Substitutions in a minibinder against a HicB-like antitoxin

The target, a HicB-like antitoxin domain-containing protein from Bacilli: MYITYPALFYYDPNEAIKYYIYFPDFGSSGTQGTDINDAMKMAADWLGIMAADYLDASRQLPEPSNLADVSVVNNNPFKQEPDFNFTYDPRQSFESMVAVDLEKYLHNDQPIKKTLTIPKWADTMGKKKKVNFSKLLTKAISDAK

The starting binder, 63 residues long: MDELDEFIKGFSKIDRRMVKVMVKLLKELKDPKRRERLFKHIMKIAEPYGKTEEEFEEVLEKL

The two are predicted to dock like this:
């Protein structure tokens, strides 16, 4: 199950770890990365941890913001805290979509058996099409609202 | 001042805030693998200040 959310990447050349990463849709929580490659990996890992924890707690994931509606300037997590000295280089800071596959974060991979009843026509059709019933059911659960 | 506040005392203002948020999340996470991943996010911040995983583990035991 893949999810994608916008993140804000703030570059501060004066810090040992250069990138501060915030997700506006997750209460402006976030992480850090040492360079752009590490920052993208850390952002995806953070998103995976957060989103999987939402799902395990039976919480609905927040709706992703559109990338065009978020910016490092307007969505600065410290905008309302003038005494908090948060500095960044606008030329090296950016907004990006971050995608992650939640499957490895959910970690309830042990299969269980479910006994279900389906109409005979659905069983016949599934067998003729050679569908994987378990995989199809799992996908449908993932997509349910 | 609790054990976490002492652990992060020398951190920058932004790093102190970020670690506090991360520790709150860490205490709420139940999945061992997600806890381990988040632990590493925290240590990436703390290691440049000379902190070790062992020191942080001791802080967590007291929370």
């Amino acid at each position: 199950m893949y999810i994608t959310y916008p993140a804000l990447f703030y570059y501060d050349p004066n810090e040992a770890i250069k990138y501060y990463i915030y997700f506006p849709d997750f209460g402006s929580s976030g992480t850090q990365g040492t360079d752009i490659n590490d920052a993208m990996k850390m952002a995806a890992d953070w998103l995976g941890i957060m989103a999987a924890d939402y799902l395990d707690a039976s919480r609905q994931l927040p709706e992703p913001s559109n990338l065009a509606d978020v910016s490092v300037v307007n969505n600065n997590p410290f905008k309302q805290e003038p005494d908090f000295n948060f500095t960044y280089d606008p030329r090296q800071s950016f907004e990006s979509m971050v995608a992650v596959d939640l499957e490895k974060y959910l970690h309830n991979d042990q299969p269980i058996k479910k006994t279900l009843t389906i109409p005979k026509w659905a069983d016949t059709m599934g067998k003729k099409k050679k569908v994987n019933f378990s995989k199809l059911l799992t996908k449908a659960i993932s997509d349910a609202k | 001042m609790d054990e976490l506040d002492e652990f992060i005392k020398g951190f920058s203002k932004i790093d102190r805030r970020m670690v506090k948020v991360m520790v709150k999340l860490l205490k709420e996470l139940k999945d061992p693998k997600r806890r381990e991943r988040l632990f590493k996010h925290i240590m990436k911040i703390a290691e440049p200040y000379g902190k070790t995983e062992e020191e942080f583990e001791e802080v967590l035991e007291k929370l």

The binder faces the site mainly with helices 2 and 3. On helix 2, I14 sits among the target's aromatic Y20, F78, F84 and F86, while M18 and M22 lie against a strand carrying target T31. Helix 3 meets a target helix that mixes acidic D38, D45 and D56 with nonpolar M42, W46 and I49. All structures here are computed, as is every judgment that a substitution strengthens, weakens or preserves binding.

Each variant is compared with the parent sequence, the best design so far. Substitutions are always in the binder.

1. L38Q puts a polar amide in helix 3, where the leucine rests against target W46. The substitution is predicted to leave affinity about as it is. Glutamine only grazes target W46 and I49, and binder M18 and M22 lose contact with target Q32 and W46, respectively. These nonpolar contacts seem to be dispensable.

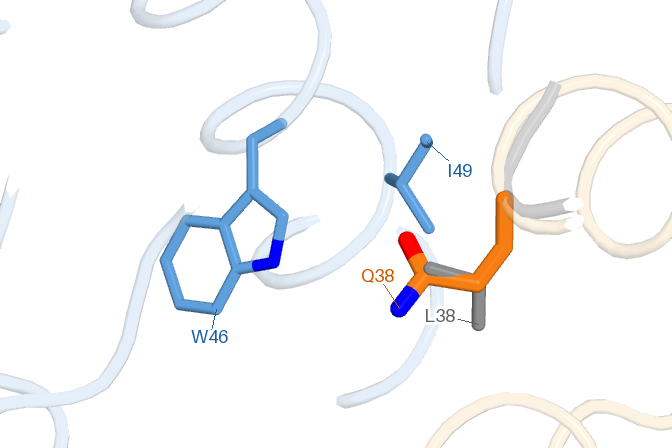
L38Q beside target W46 and I49, with the old side chain gray, the new one orange and target residues blue. Each close-up shows one of several predicted models, with close polar atoms joined by dashes; the discussion ignores those that don't recur across predictions.

2. L29V shortens a loop residue that lies against target D53. According to the model, it likely has little effect on binding. Valine hardly reaches D53, but a nonpolar side chain probably gains little from an acidic neighbor anyway.

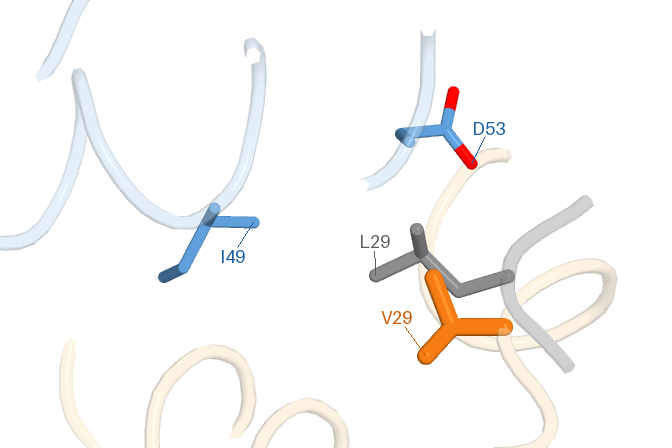
L29V with target I49 and D53.

3. P48A replaces a helix 3 proline that touches target I17. The computed result is a probable improvement, and this variant becomes the parent sequence. Alanine keeps the I17 contact, and binder Y49 now meets target A16. Unlike proline, alanine can donate a backbone hydrogen bond, which may help this end of the helix settle against the target loop.

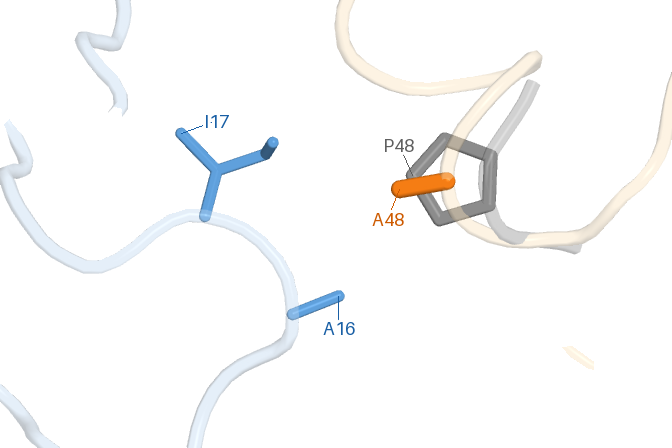
P48A with target A16 and I17.

4. K33R exchanges one positive side chain for another in helix 3, where the lysine has no persistent target contact in the parent sequence. With this substitution, the complex is expected to be about as stable as before. Arginine merely brushes target H107, apparently too little to matter.

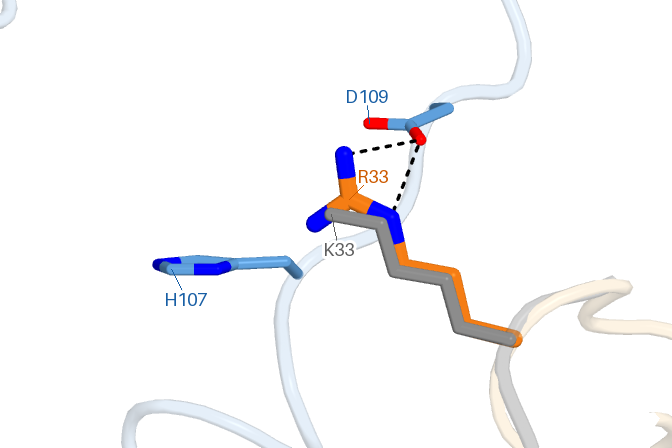
K33R with target H107 and D109.

5. Y49W enlarges the helix 3 aromatic that leans on target A16. When it enters the parent sequence, predicted binding holds steady. Tryptophan touches the same alanine, which presumably offers little extra surface for a larger ring. Elsewhere, binder K44 reaches target I17, and binder D31 loses its hydrogen bond to target H107.

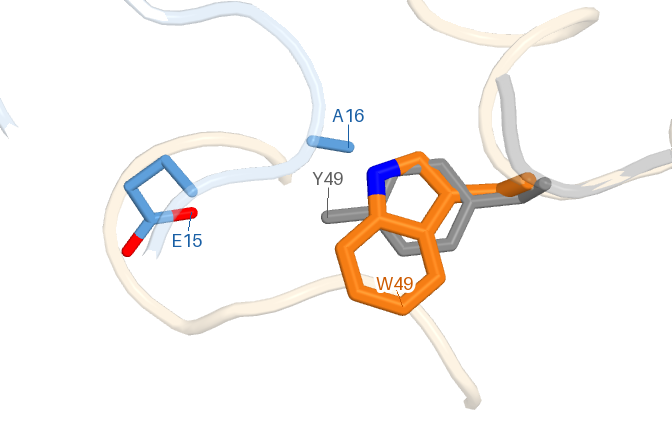
Y49W with target E15 and A16.

6. K44R alters a helix 3 lysine that forms a salt bridge with target D38 and lies along target M42. Relative to the parent sequence, the variant is predicted to bind about the same. Arginine preserves both interactions, as suits another long, positively charged side chain.

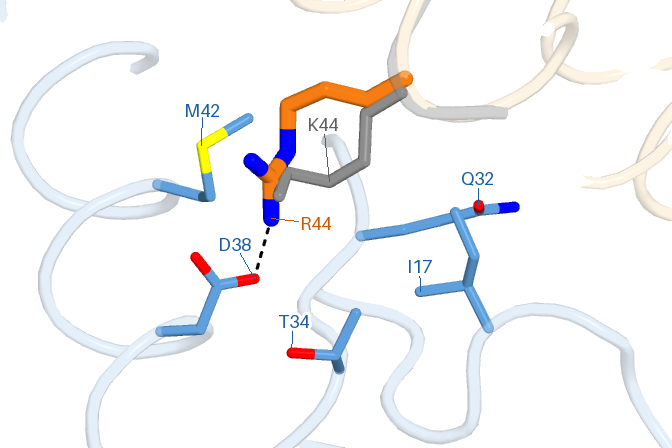
K44R with target I17, Q32, T34, D38 and M42.

7. D15N neutralizes a helix 2 aspartate that hydrogen-bonds to target Q32 and sits near the like charge of target E15. Computed affinity stays much as it is. Asparagine hydrogen-bonds to both residues, while binder I14 loses touch with E15. The pairing looks more favorable, so the original repulsion may be mild.

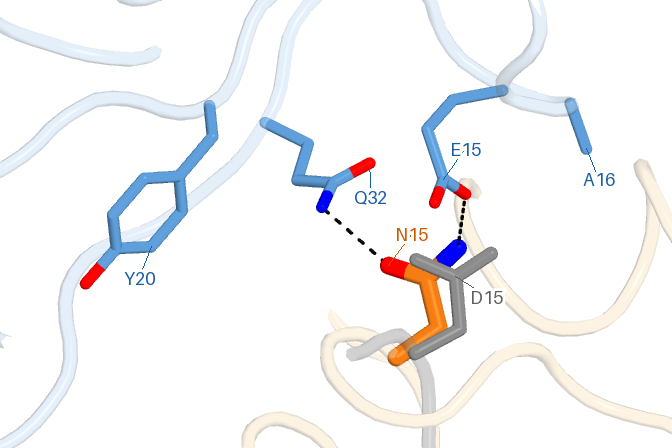
D15N with target E15, A16, Y20 and Q32.

8. H41A trims a helix 3 histidine that hydrogen-bonds to target T31 and D45 and nestles against target M42 and W46. The model indicates that this likely diminishes binding greatly, so the parent sequence stays. Alanine makes only faint contact with T31 and M42, and binder M22 also loses T31. A methyl group can neither fill the space nor supply the hydrogen bonds, which probably explains the drop.

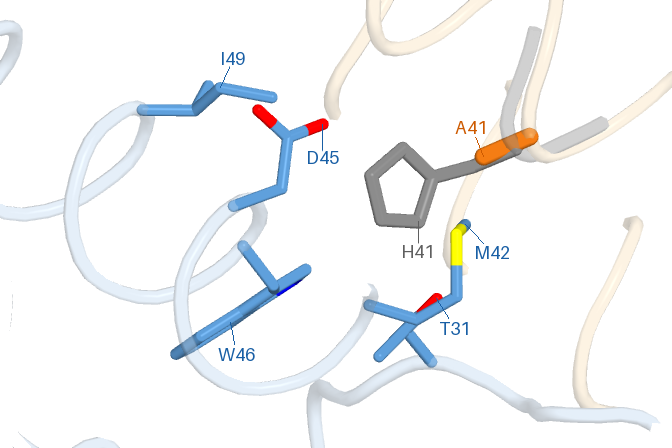
H41A with target T31, M42, D45, W46 and I49.

9. K13E reverses the charge of a helix 2 residue lying against target F84. The prediction is a probable wash. Glutamate keeps the contact, suggesting that the ring uses the side chain's hydrocarbon stem and is indifferent to its charged tip.

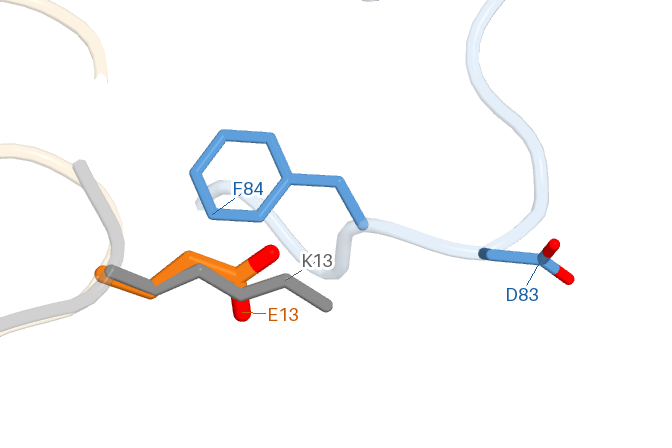
K13E with target D83 and F84.

10. K33H puts an imidazole ring in place of the helix 3 lysine that lacks a lasting target partner. If the binder acquires it, the modelled complex is about as stable as before. Histidine hydrogen-bonds to target D109, but the bond from binder D31 to target H107 disappears. The gain and loss may cancel.

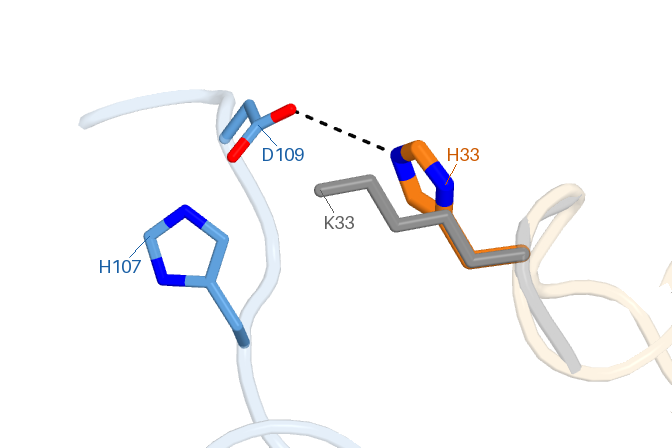
K33H with target H107 and D109.

11. S12G removes a loop side chain that hydrogen-bonds to target E15. On its introduction, binding is expected to hold steady. Glycine has no regular target contact, and binder I14, M18 and Y49 lose touch with target E15, Y20 and A16, respectively. The serine's bond may be worth little because water competes for it.

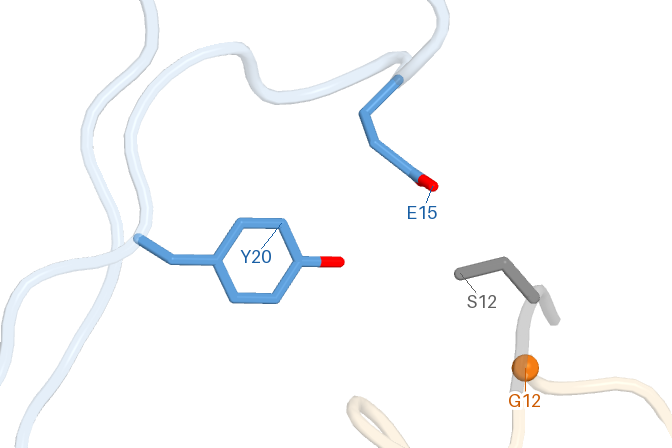
S12G with target E15 and Y20.

12. R37S shortens a helix 3 arginine that forms a salt bridge with target D45 and lies against target I49 and Y105, near the like charge of target K104. Compared with the parent sequence, this variant is predicted to bind worse, and it is set aside. Serine retains only I49. Losing the salt bridge and the Y105 contact probably outweighs both the relief from K104 and a new hydrogen bond from binder K13 to the backbone of target D83.

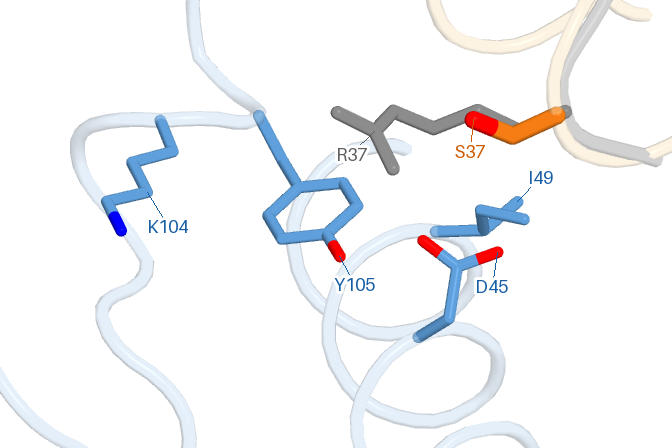
R37S with target D45, I49, K104 and Y105.

13. M22L puts a branched side chain in helix 2, where methionine contacts target T31 and W46. The substitution improves predicted affinity and joins P48A in the parent sequence. Leucine only lightly touches target G30 and W46, and binder L38 shifts from target W46 to I49. These contacts do not explain the gain, though the less flexible leucine might steady the binder's own packing.

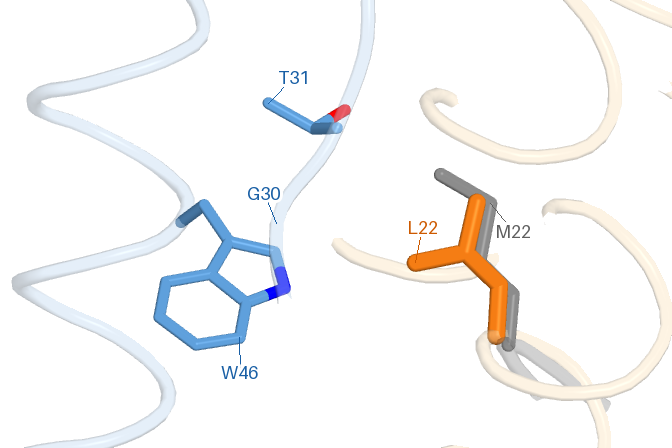
M22L with target G30, T31 and W46.

14. I14L moves the branch point of the helix 2 residue surrounded by target E15, Y20, F78, F84 and F86. In the model, it likely makes little difference to binding. Leucine keeps all these neighbors, so the aromatic pocket seems to accept either shape at this size.

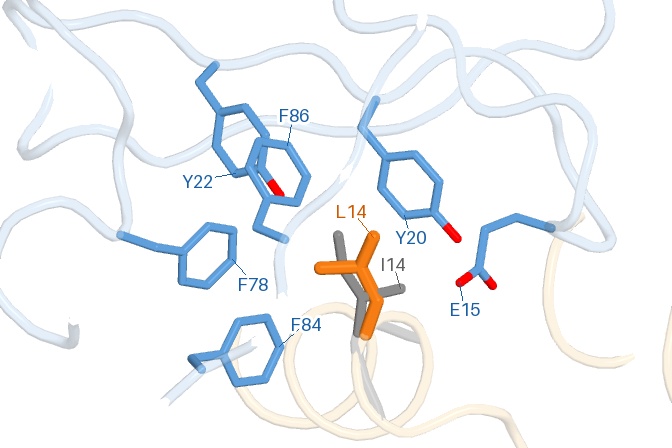
I14L with target E15, Y20, Y22, F78, F84 and F86.

15. K13P places proline at the start of helix 2, where the lysine touches target F84. The computed effect is probably neutral. Proline also rests against F84, consistent with a need only for some hydrocarbon surface. A helix's first turn generally accommodates proline better than later turns do.

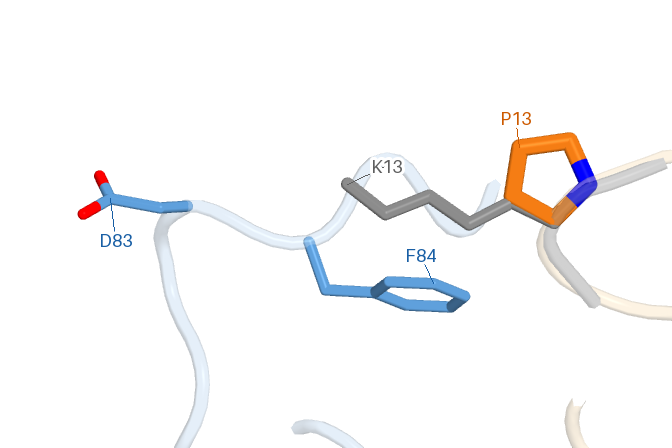
K13P with target D83 and F84.

16. K44N removes the charge from the helix 3 residue that pairs with target D38 and contacts target M42. With this change, the predicted stability of the complex is about the same. Asparagine hydrogen-bonds to D38 and still touches M42, while binder I45 gains contact with target I17. A neutral polar partner appears to be enough for D38.

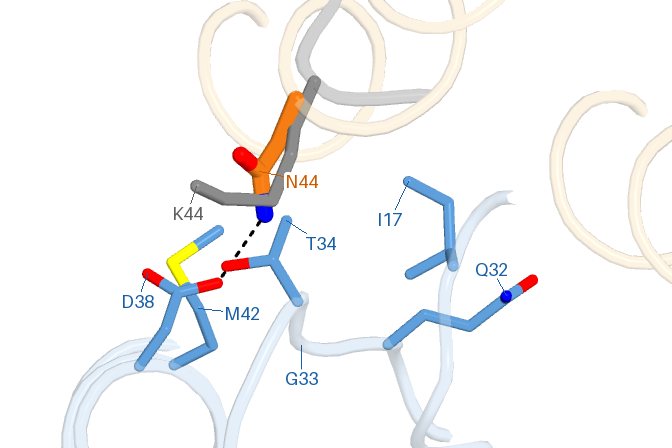
K44N with target I17, Q32, G33, T34, D38 and M42.

17. H41Y puts a larger ring in place of the helix 3 histidine that bridges target T31 and D45 beside target M42 and W46. When it is introduced, predicted binding declines sharply, and the parent sequence is kept. Tyrosine contacts target M42, W46 and I49 and hydrogen-bonds to D45 and the W46 backbone. However, it loses T31, and binder L29 and L38 both lose target I49. Since alanine also fares badly, the position probably depends on histidine's particular size and its ability to bond to T31 and D45 at once.

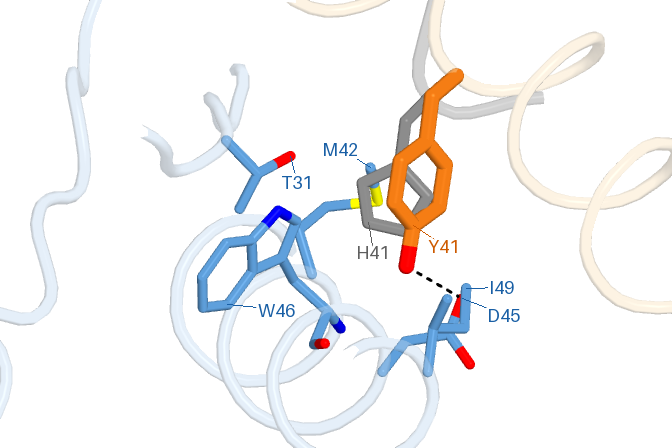
H41Y with target T31, M42, D45, W46 and I49.

18. F56L shrinks a helix 4 residue that has no consistent contact with the target. The variant is expected to bind much like the parent sequence. Leucine is likewise out of reach, and probably remains nonpolar enough to support the fold. Binder D31 loses its hydrogen bond to target H107 at no evident cost.

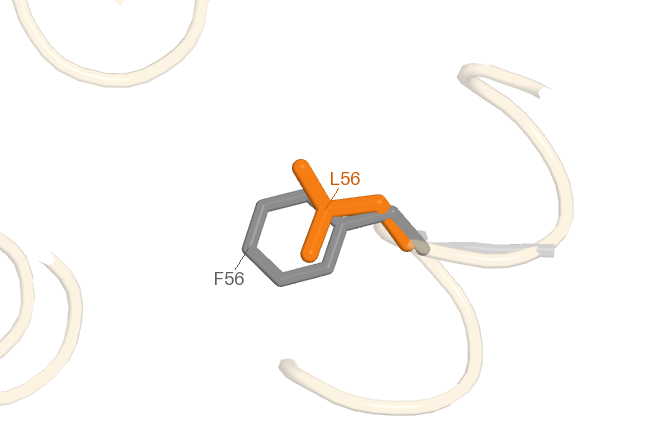
F56L, with no target residue close enough to be drawn.

The best design overall carries P48A and M22L, and is predicted to bind better than the start, with a confidently modelled interface: MDELDEFIKGFSKIDRRMVKVLVKLLKELKDPKRRERLFKHIMKIAEAYGKTEEEFEEVLEKL

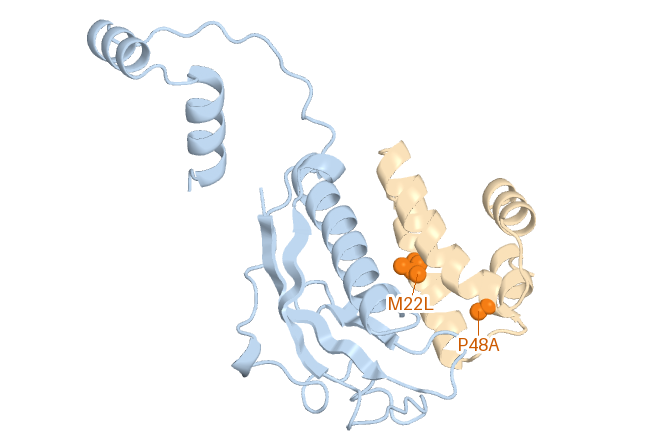
The final complex, with the target pale blue, the binder pale orange and side chains that differ from the start as orange spheres.

For this target, the predictions most strongly favor histidine at binder position 41, linking target T31 and D45, followed by arginine at 37, pairing with D45 and reaching target Y105. They favor alanine over proline at 48 and leucine over methionine at 22. Either isoleucine or leucine at 14 suits the target's aromatic pocket, and lysine, arginine or asparagine at 44 suits target D38. Binder R17, M18 and R34 also line the modelled interface, but go untested.

Binder positions 12, 13, 15, 29, 33, 38, 49 and 56 tolerate the substitutions tried without a clear predicted gain, even where a hydrogen bond is added. The changes the predictions argue against both lie opposite target D45: shrinking or enlarging H41, and cutting R37 down to a short, neutral side chain.